# Tuning a nanobody against a response regulator

The nanobody covers a surface of helices, strands and loops, with greasy side chains lying beside charged ones. This surface belongs to a response regulator from Catalimonadaceae, possibly a single domain of it.

Target sequence: MQSQKITVFVVDDDDTFAATIAAFLTRKGYDVREFYTVEDCMAQLKKETPSLIITDYNFSTDDSNTTNGFQFYSSIKDEYSDIPFIVFSGQDDGGLVLKMVREGIRHYIIKDKNMFSELEASLSEVFEH

Starting nanobody: DVQLVESGGGLVQPGGSLRLSCAASGRSLSEYTMGWFRQAPGKEREFVVAISVGGRTHDAVSLEGRFTISRDNAKNTVYLQINSLRPEDTAVYYCASSLLFSNSLRHYQSAVDYWGQGTLVTVSS

Predicted complex (target, then binder):
Amino acid sequence: MQSQKITVFVVDDDDTFAATIAAFLTRKGYDVREFYTVEDCMAQLKKETPSLIITDYNFSTDDSNTTNGFQFYSSIKDEYSDIPFIVFSGQDDGGLVLKMVREGIRHYIIKDKNMFSELEASLSEVFEH
Amino acid sequence: DVQLVESGGGLVQPGGSLRLSCAASGRSLSEYTMGWFRQAPGKEREFVVAISVGGRTHDAVSLEGRFTISRDNAKNTVYLQINSLRPEDTAVYYCASSLLFSNSLRHYQSAVDYWGQGTLVTVSS
């Protein structure tokens, strides 16, 4: 038996967008777990280790936003340092992007018409090197 | 550290073509996403085109494919071919590098690690 699937965690409170990303990855042969909160994703990390985490940057809250994709990365990077991250965002915040790159994030994708081609390029770098 | 030096700028007529070069020293460009930005007088610096480590290119849609980036890792050099030049293309052109591994450089000029000093392109009106 030579078949194996690479497991990818997708974290986004927008379930339509998460499903869109998961469908794209499933078509590429990945085994995808969808999470709609950071807390649920962190609970699953205790049970299994994915080969890649894809997270949205912005998570909606009913008050002030206290958790985002960079805070998520920062909270787990010391314990799960071998898991690569891809961050999706609807916003172009270059100061924030530079901070993320300096902390070790290499993949930051704007949600626009090019996002799937950029995701495909990021997947190639993560898994083909 | 990386030093980026642009060359090839100058005065051209509308409809003409120009090729800019960006030579790097200090480190290999092969590990960097490379791009070109430009700044017209009185305007903010804007993205022109980028090329990823893997060779994928991405350009600003408003430039209608008139700007083509290429890289020659053996010469540690990046090129910008500009075709069908218009007076609106008059600007200082800057070479840029980033460790951000995607073509997203078009959105994140503050994520640029190293900038060249620029080369002026003037298109007569």

Residues are numbered sequentially along each chain, with no antibody scheme. All structures and outcomes here are computed predictions, untested by experiment. Each mutant is built on, and compared with, the best so far, called the working design.

## 1. L99→I

What happens when a CDR3 leucine becomes its isomer? The modelled interface deteriorates. Binder L99 rests against target V101, whereas the mutant has no reliable placement. Isoleucine branches closer to the backbone and may fit less well.

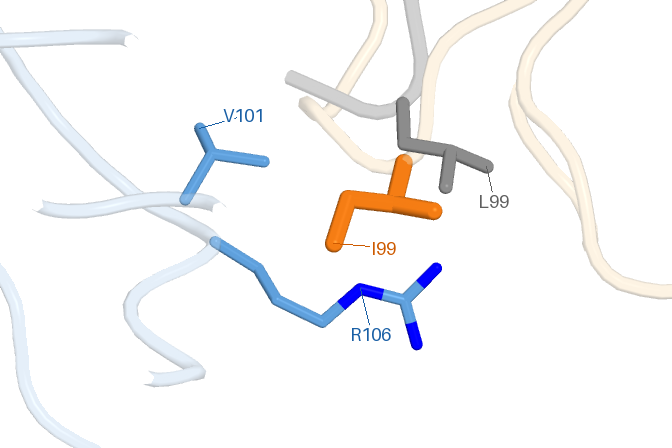
L99→I near target V101 and R106, with the old side chain gray, the new one orange and target residues blue. Dashes in these pictures mark polar contacts in a single prediction; a bond that most other predictions lack is treated as absent in the text.

## 2. S102→P + Y108→P + D113→Y

How does CDR3 take two prolines and a tyrosine? They are predicted to diminish binding. Binder Y108 lay against target D92, Y108 and I110, while D113 grazed target L98 and S102 had no lasting contact. The mutant's position is uncertain; losing the ring or constraining the backbone could be responsible.

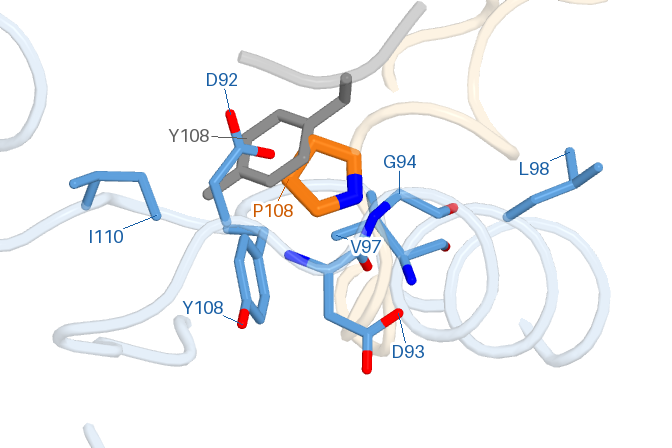
Y108→P, overlaid on the earlier pose, near target D92, Y108 and I110.

## 3. F101→L + L105→R + H107→K

Can CDR3 trade a ring for leucine and add two positive charges? This is expected to hurt. Binder F101 hydrogen-bonded backbone to backbone with target R106 and leaned on target H107 and E125; the other two residues touched little. No clear pose emerges, but leucine may cover that patch poorly.

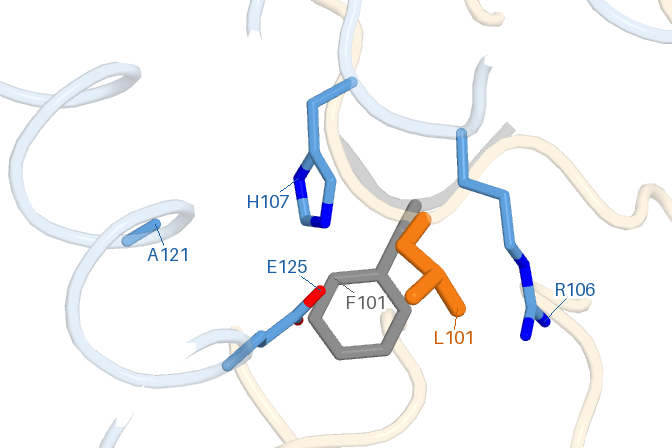
F101→L near target R106, H107 and E125.

## 4. R56→Q + S104→K + S110→H

What about glutamine in CDR2 and larger replacements for two CDR3 serines? Predicted binding diminishes. Binder S104 hydrogen-bonded to the backbone of target Y108, S110 sat against target G94, and R56 skimmed target A121. Crowding could explain why the mutant docks unconvincingly.

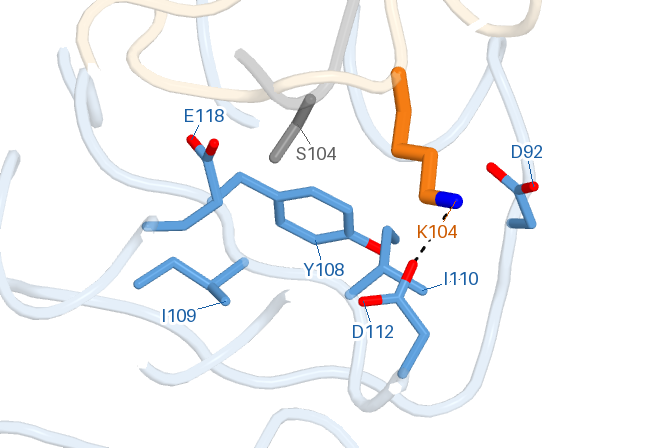
S104→K near target Y108, I110 and E118.

## 5. Y108→M

Can methionine stand in for this CDR3 tyrosine? The prediction is about unchanged, and the starting design stays. The ring's contacts with target D92, Y108 and I110 may be replaceable by a flexible, greasy chain, though the uncertain pose cannot confirm it.

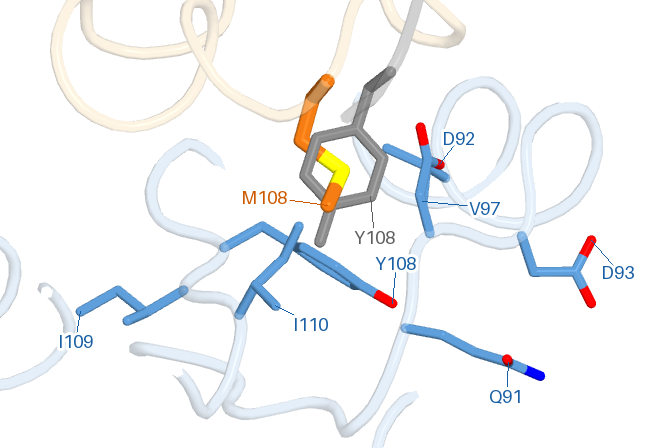
Y108→M near target D92, Y108 and I110.

## 6. L100→T

How does a smaller, polar residue fare here in CDR3? It is expected to hurt. Binder L100 nestles against target V101 and R106. The mutant lacks a dependable pose, perhaps because threonine buries too little hydrophobic surface.

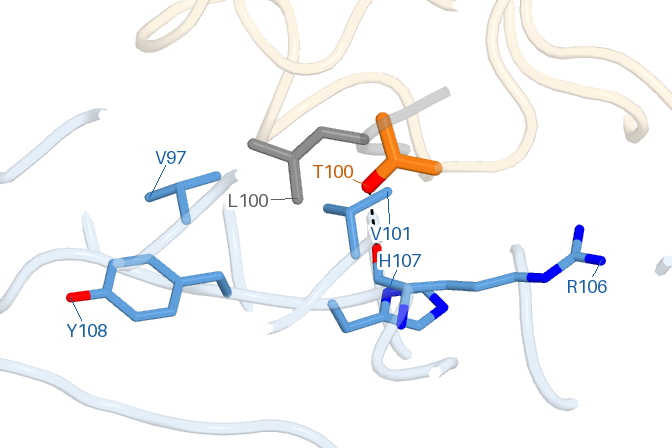
L100→T near target V101 and R106.

## 7. S104→A + Y108→V + A111→Q

What if two CDR3 side chains shrink while another grows? The modelled interface deteriorates. Alanine lacks the hydroxyl available for bonding to target Y108's backbone, valine offers target I110 less surface, and glutamine adds bulk beside target V97 and L98. With the placement unresolved, any could matter.

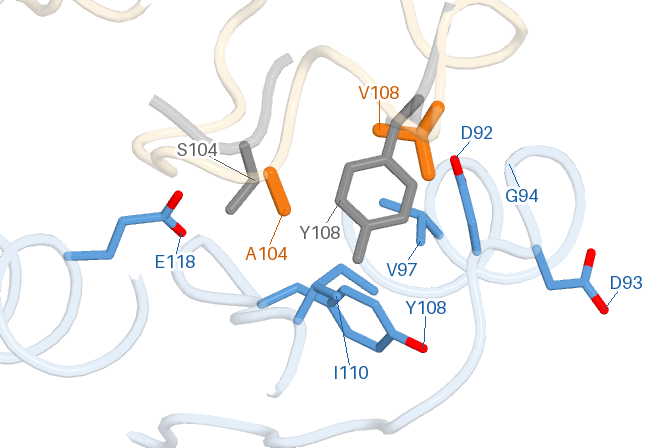
Y108→V + S104→A, overlaid on the earlier pose, near target D92, Y108 and I110.

## 8. F101→I + R106→L + H107→N

Does CDR3 benefit from isoleucine, leucine and asparagine here? The trio is predicted to diminish binding. It removes binder F101's ring from target H107 and breaks binder R106's salt bridge with target E118; binder H107 made only glancing contacts. Either loss might explain the poorly defined complex.

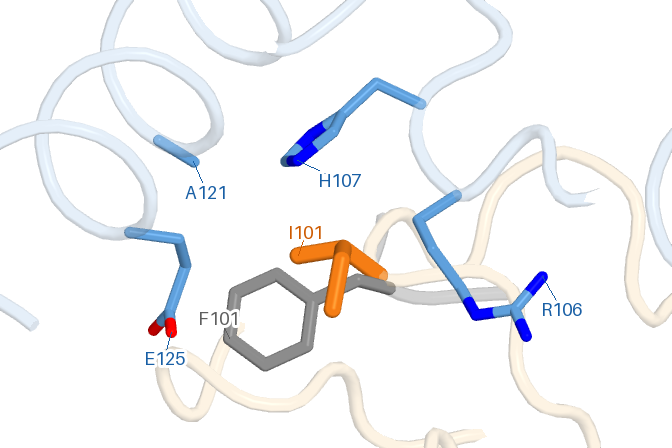
F101→I near target R106, H107 and E125.

## 9. S110→T

What does one extra methyl group do in CDR3? The modelled interface deteriorates. Binder S110 lies against target G94, where packing directly on backbone may leave little room. No trustworthy pose shows where threonine would sit.

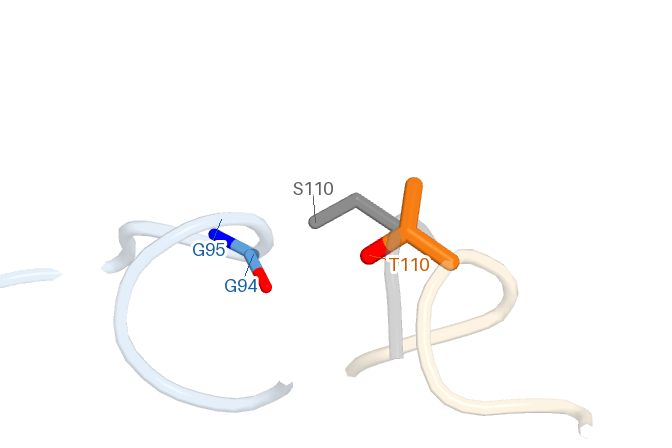
S110→T near target G94 and G95.

## 10. D113→Q

What follows from swapping a CDR3 acid for a longer amide? It is predicted to boost binding, and this mutant becomes the working design. Binder D113 only brushed target L98, whereas Q113 reaches target V101. A neutral side chain probably suits this hydrophobic helix face better.

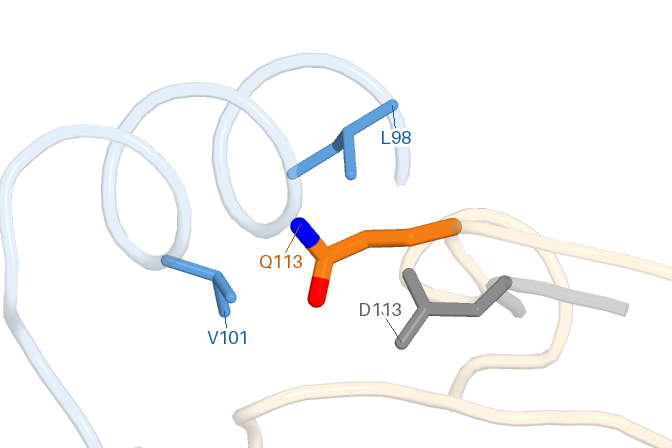
D113→Q near target L98 and V101.

## 11. N103→L

Can leucine replace this CDR3 asparagine? The change is expected to hurt. In the working design, binder N103 touches and hydrogen-bonds to target E118. Leucine's side chain cannot form such a bond, which may be why the mutant finds no settled position.

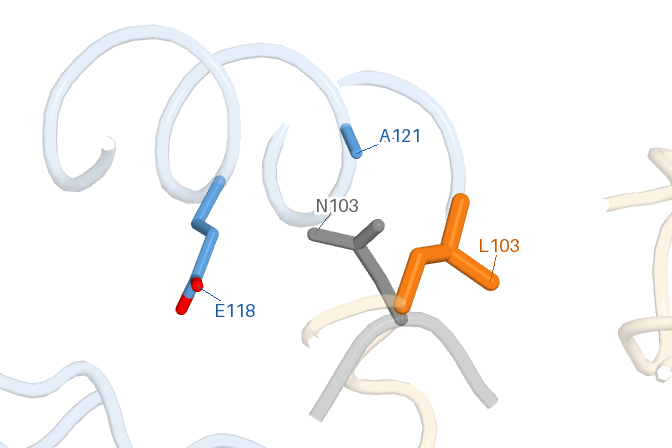
N103→L near target E118 and A121.

## 12. L99→V + L100→F + A111→T

How does resizing three nonpolar CDR3 residues turn out? The modelled interface deteriorates sharply. Binder L99 met target R106, L100 fitted among target V97, V101 and R106, and A111 grazed target V97 and L98. The new arrangement is unclear, but shape seems to matter beyond greasiness.

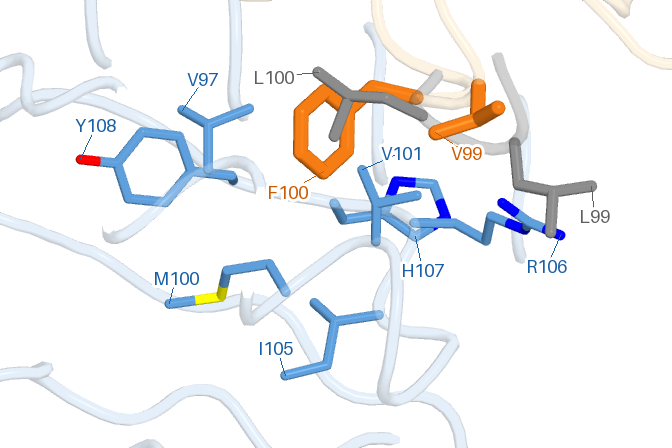
L100→F + L99→V near target V97, V101 and R106.

## 13. V53→P + L105→P + H107→R

What comes of a proline in each of CDR2 and CDR3, plus a CDR3 arginine? They are predicted to boost binding greatly, and all three enter the working design. Binder H107 hardly reached target D92 and E118; R107 forms a salt bridge with E118 and lies against target I110. Binder P53 skims target E125 and P105 has no steady contact, so the prolines may act through loop shape.

Elsewhere, binder E31 pairs with target R106, G54's backbone bonds to target E125, and L100 shifts from target V97 to H107. Binder S104 loses its bond to target Y108, and binder Y108 leaves target D92. No single change can claim the gain.

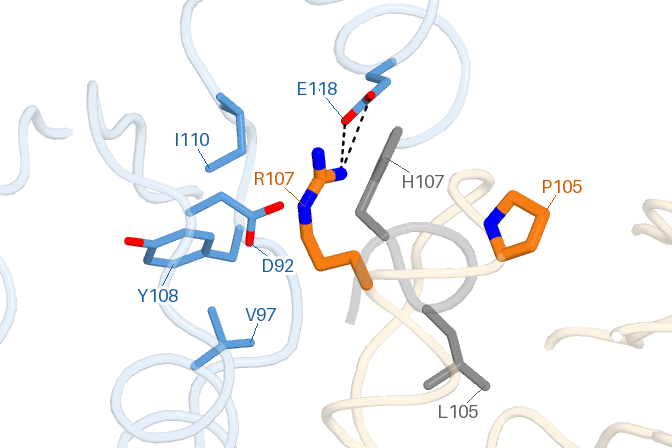
H107→R + L105→P near target D92, I110 and E118.

## 14. S98→R + L99→I + R107→K

What if CDR3 takes arginine, isoleucine and lysine together? They are expected to hurt badly. Binder S98 and L99 only skimmed target V101, with L99 also near target R106. Lysine keeps binder R107's charge but may not reproduce its contacts with target E118 and I110. Without a credible pose, the cause stays open.

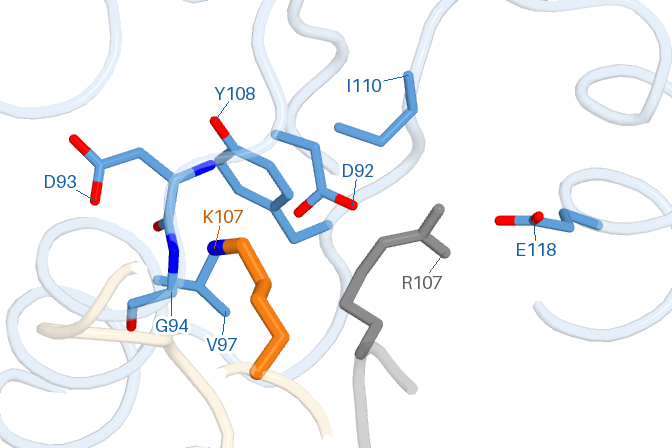
R107→K, overlaid on the earlier pose, near target D92, I110 and E118.

## 15. G54→R + N103→L + V112→I

How does a CDR2 arginine fare alongside two greasier CDR3 residues? The modelled interface improves, and all three are kept. Binder R54 retains glycine's backbone bond to target E125, adds a bond to that residue's backbone, and lies along target E125 and H129. Binder I112, like valine, just brushes target L98.

Binder L103 covers target E118 and A121 and bonds to E118 through its backbone. S104's backbone also bonds to E118, while R107 gains a salt bridge with target D92. Unlike in mutant 11, N103 had been merely grazing target A121, so replacing it may have cost less.

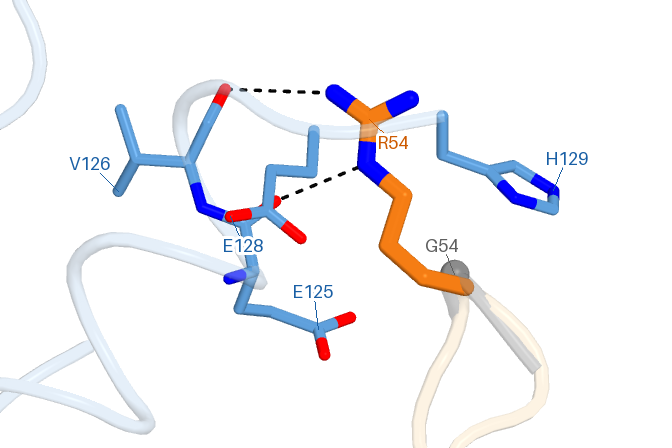
G54→R near target E125 and H129.

## What this target wants

The last mutant is the best overall, with a confident modelled interface and far better predicted binding than the start. It carries V53→P + G54→R + N103→L + L105→P + H107→R + V112→I + D113→Q.

Final nanobody: DVQLVESGGGLVQPGGSLRLSCAASGRSLSEYTMGWFRQAPGKEREFVVAISPRGRTHDAVSLEGRFTISRDNAKNTVYLQINSLRPEDTAVYYCASSLLFSLSPRRYQSAIQYWGQGTLVTVSS

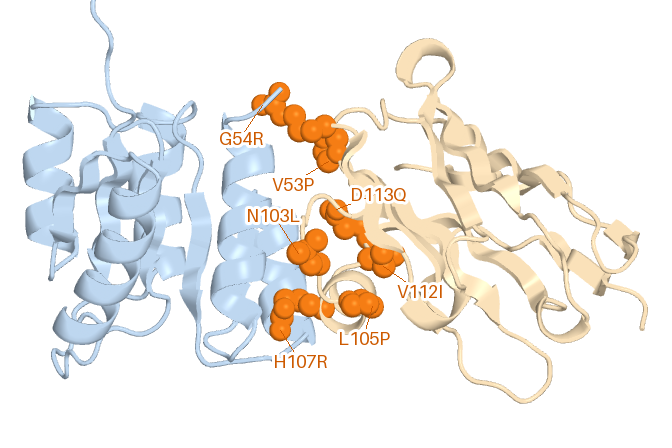
The final complex, with the target pale blue, the binder pale orange and changed side chains as orange spheres.

The predictions favor a hydrophobic CDR3 core: binder L99 against target R106, L100 against target V101 and H107, and F101 spanning target H107, A121, S122 and E125 while bonding to target R106's backbone. Neutral glutamine is preferred to aspartate at binder 113, beside target V101.

Around that core, they favor partners for the target's acids. Binder R107 pairs with D92 and R56 with E128, binder S52 and R54 hydrogen-bond to E125, and the backbone of binder 103 and 104 meets E118.

They disfavor isoleucine at binder 99, threonine at 100 or 110, and leucine at 103 while asparagine there holds a hydrogen bond. Replacing binder F101 or R107 also fared poorly, though only in combinations.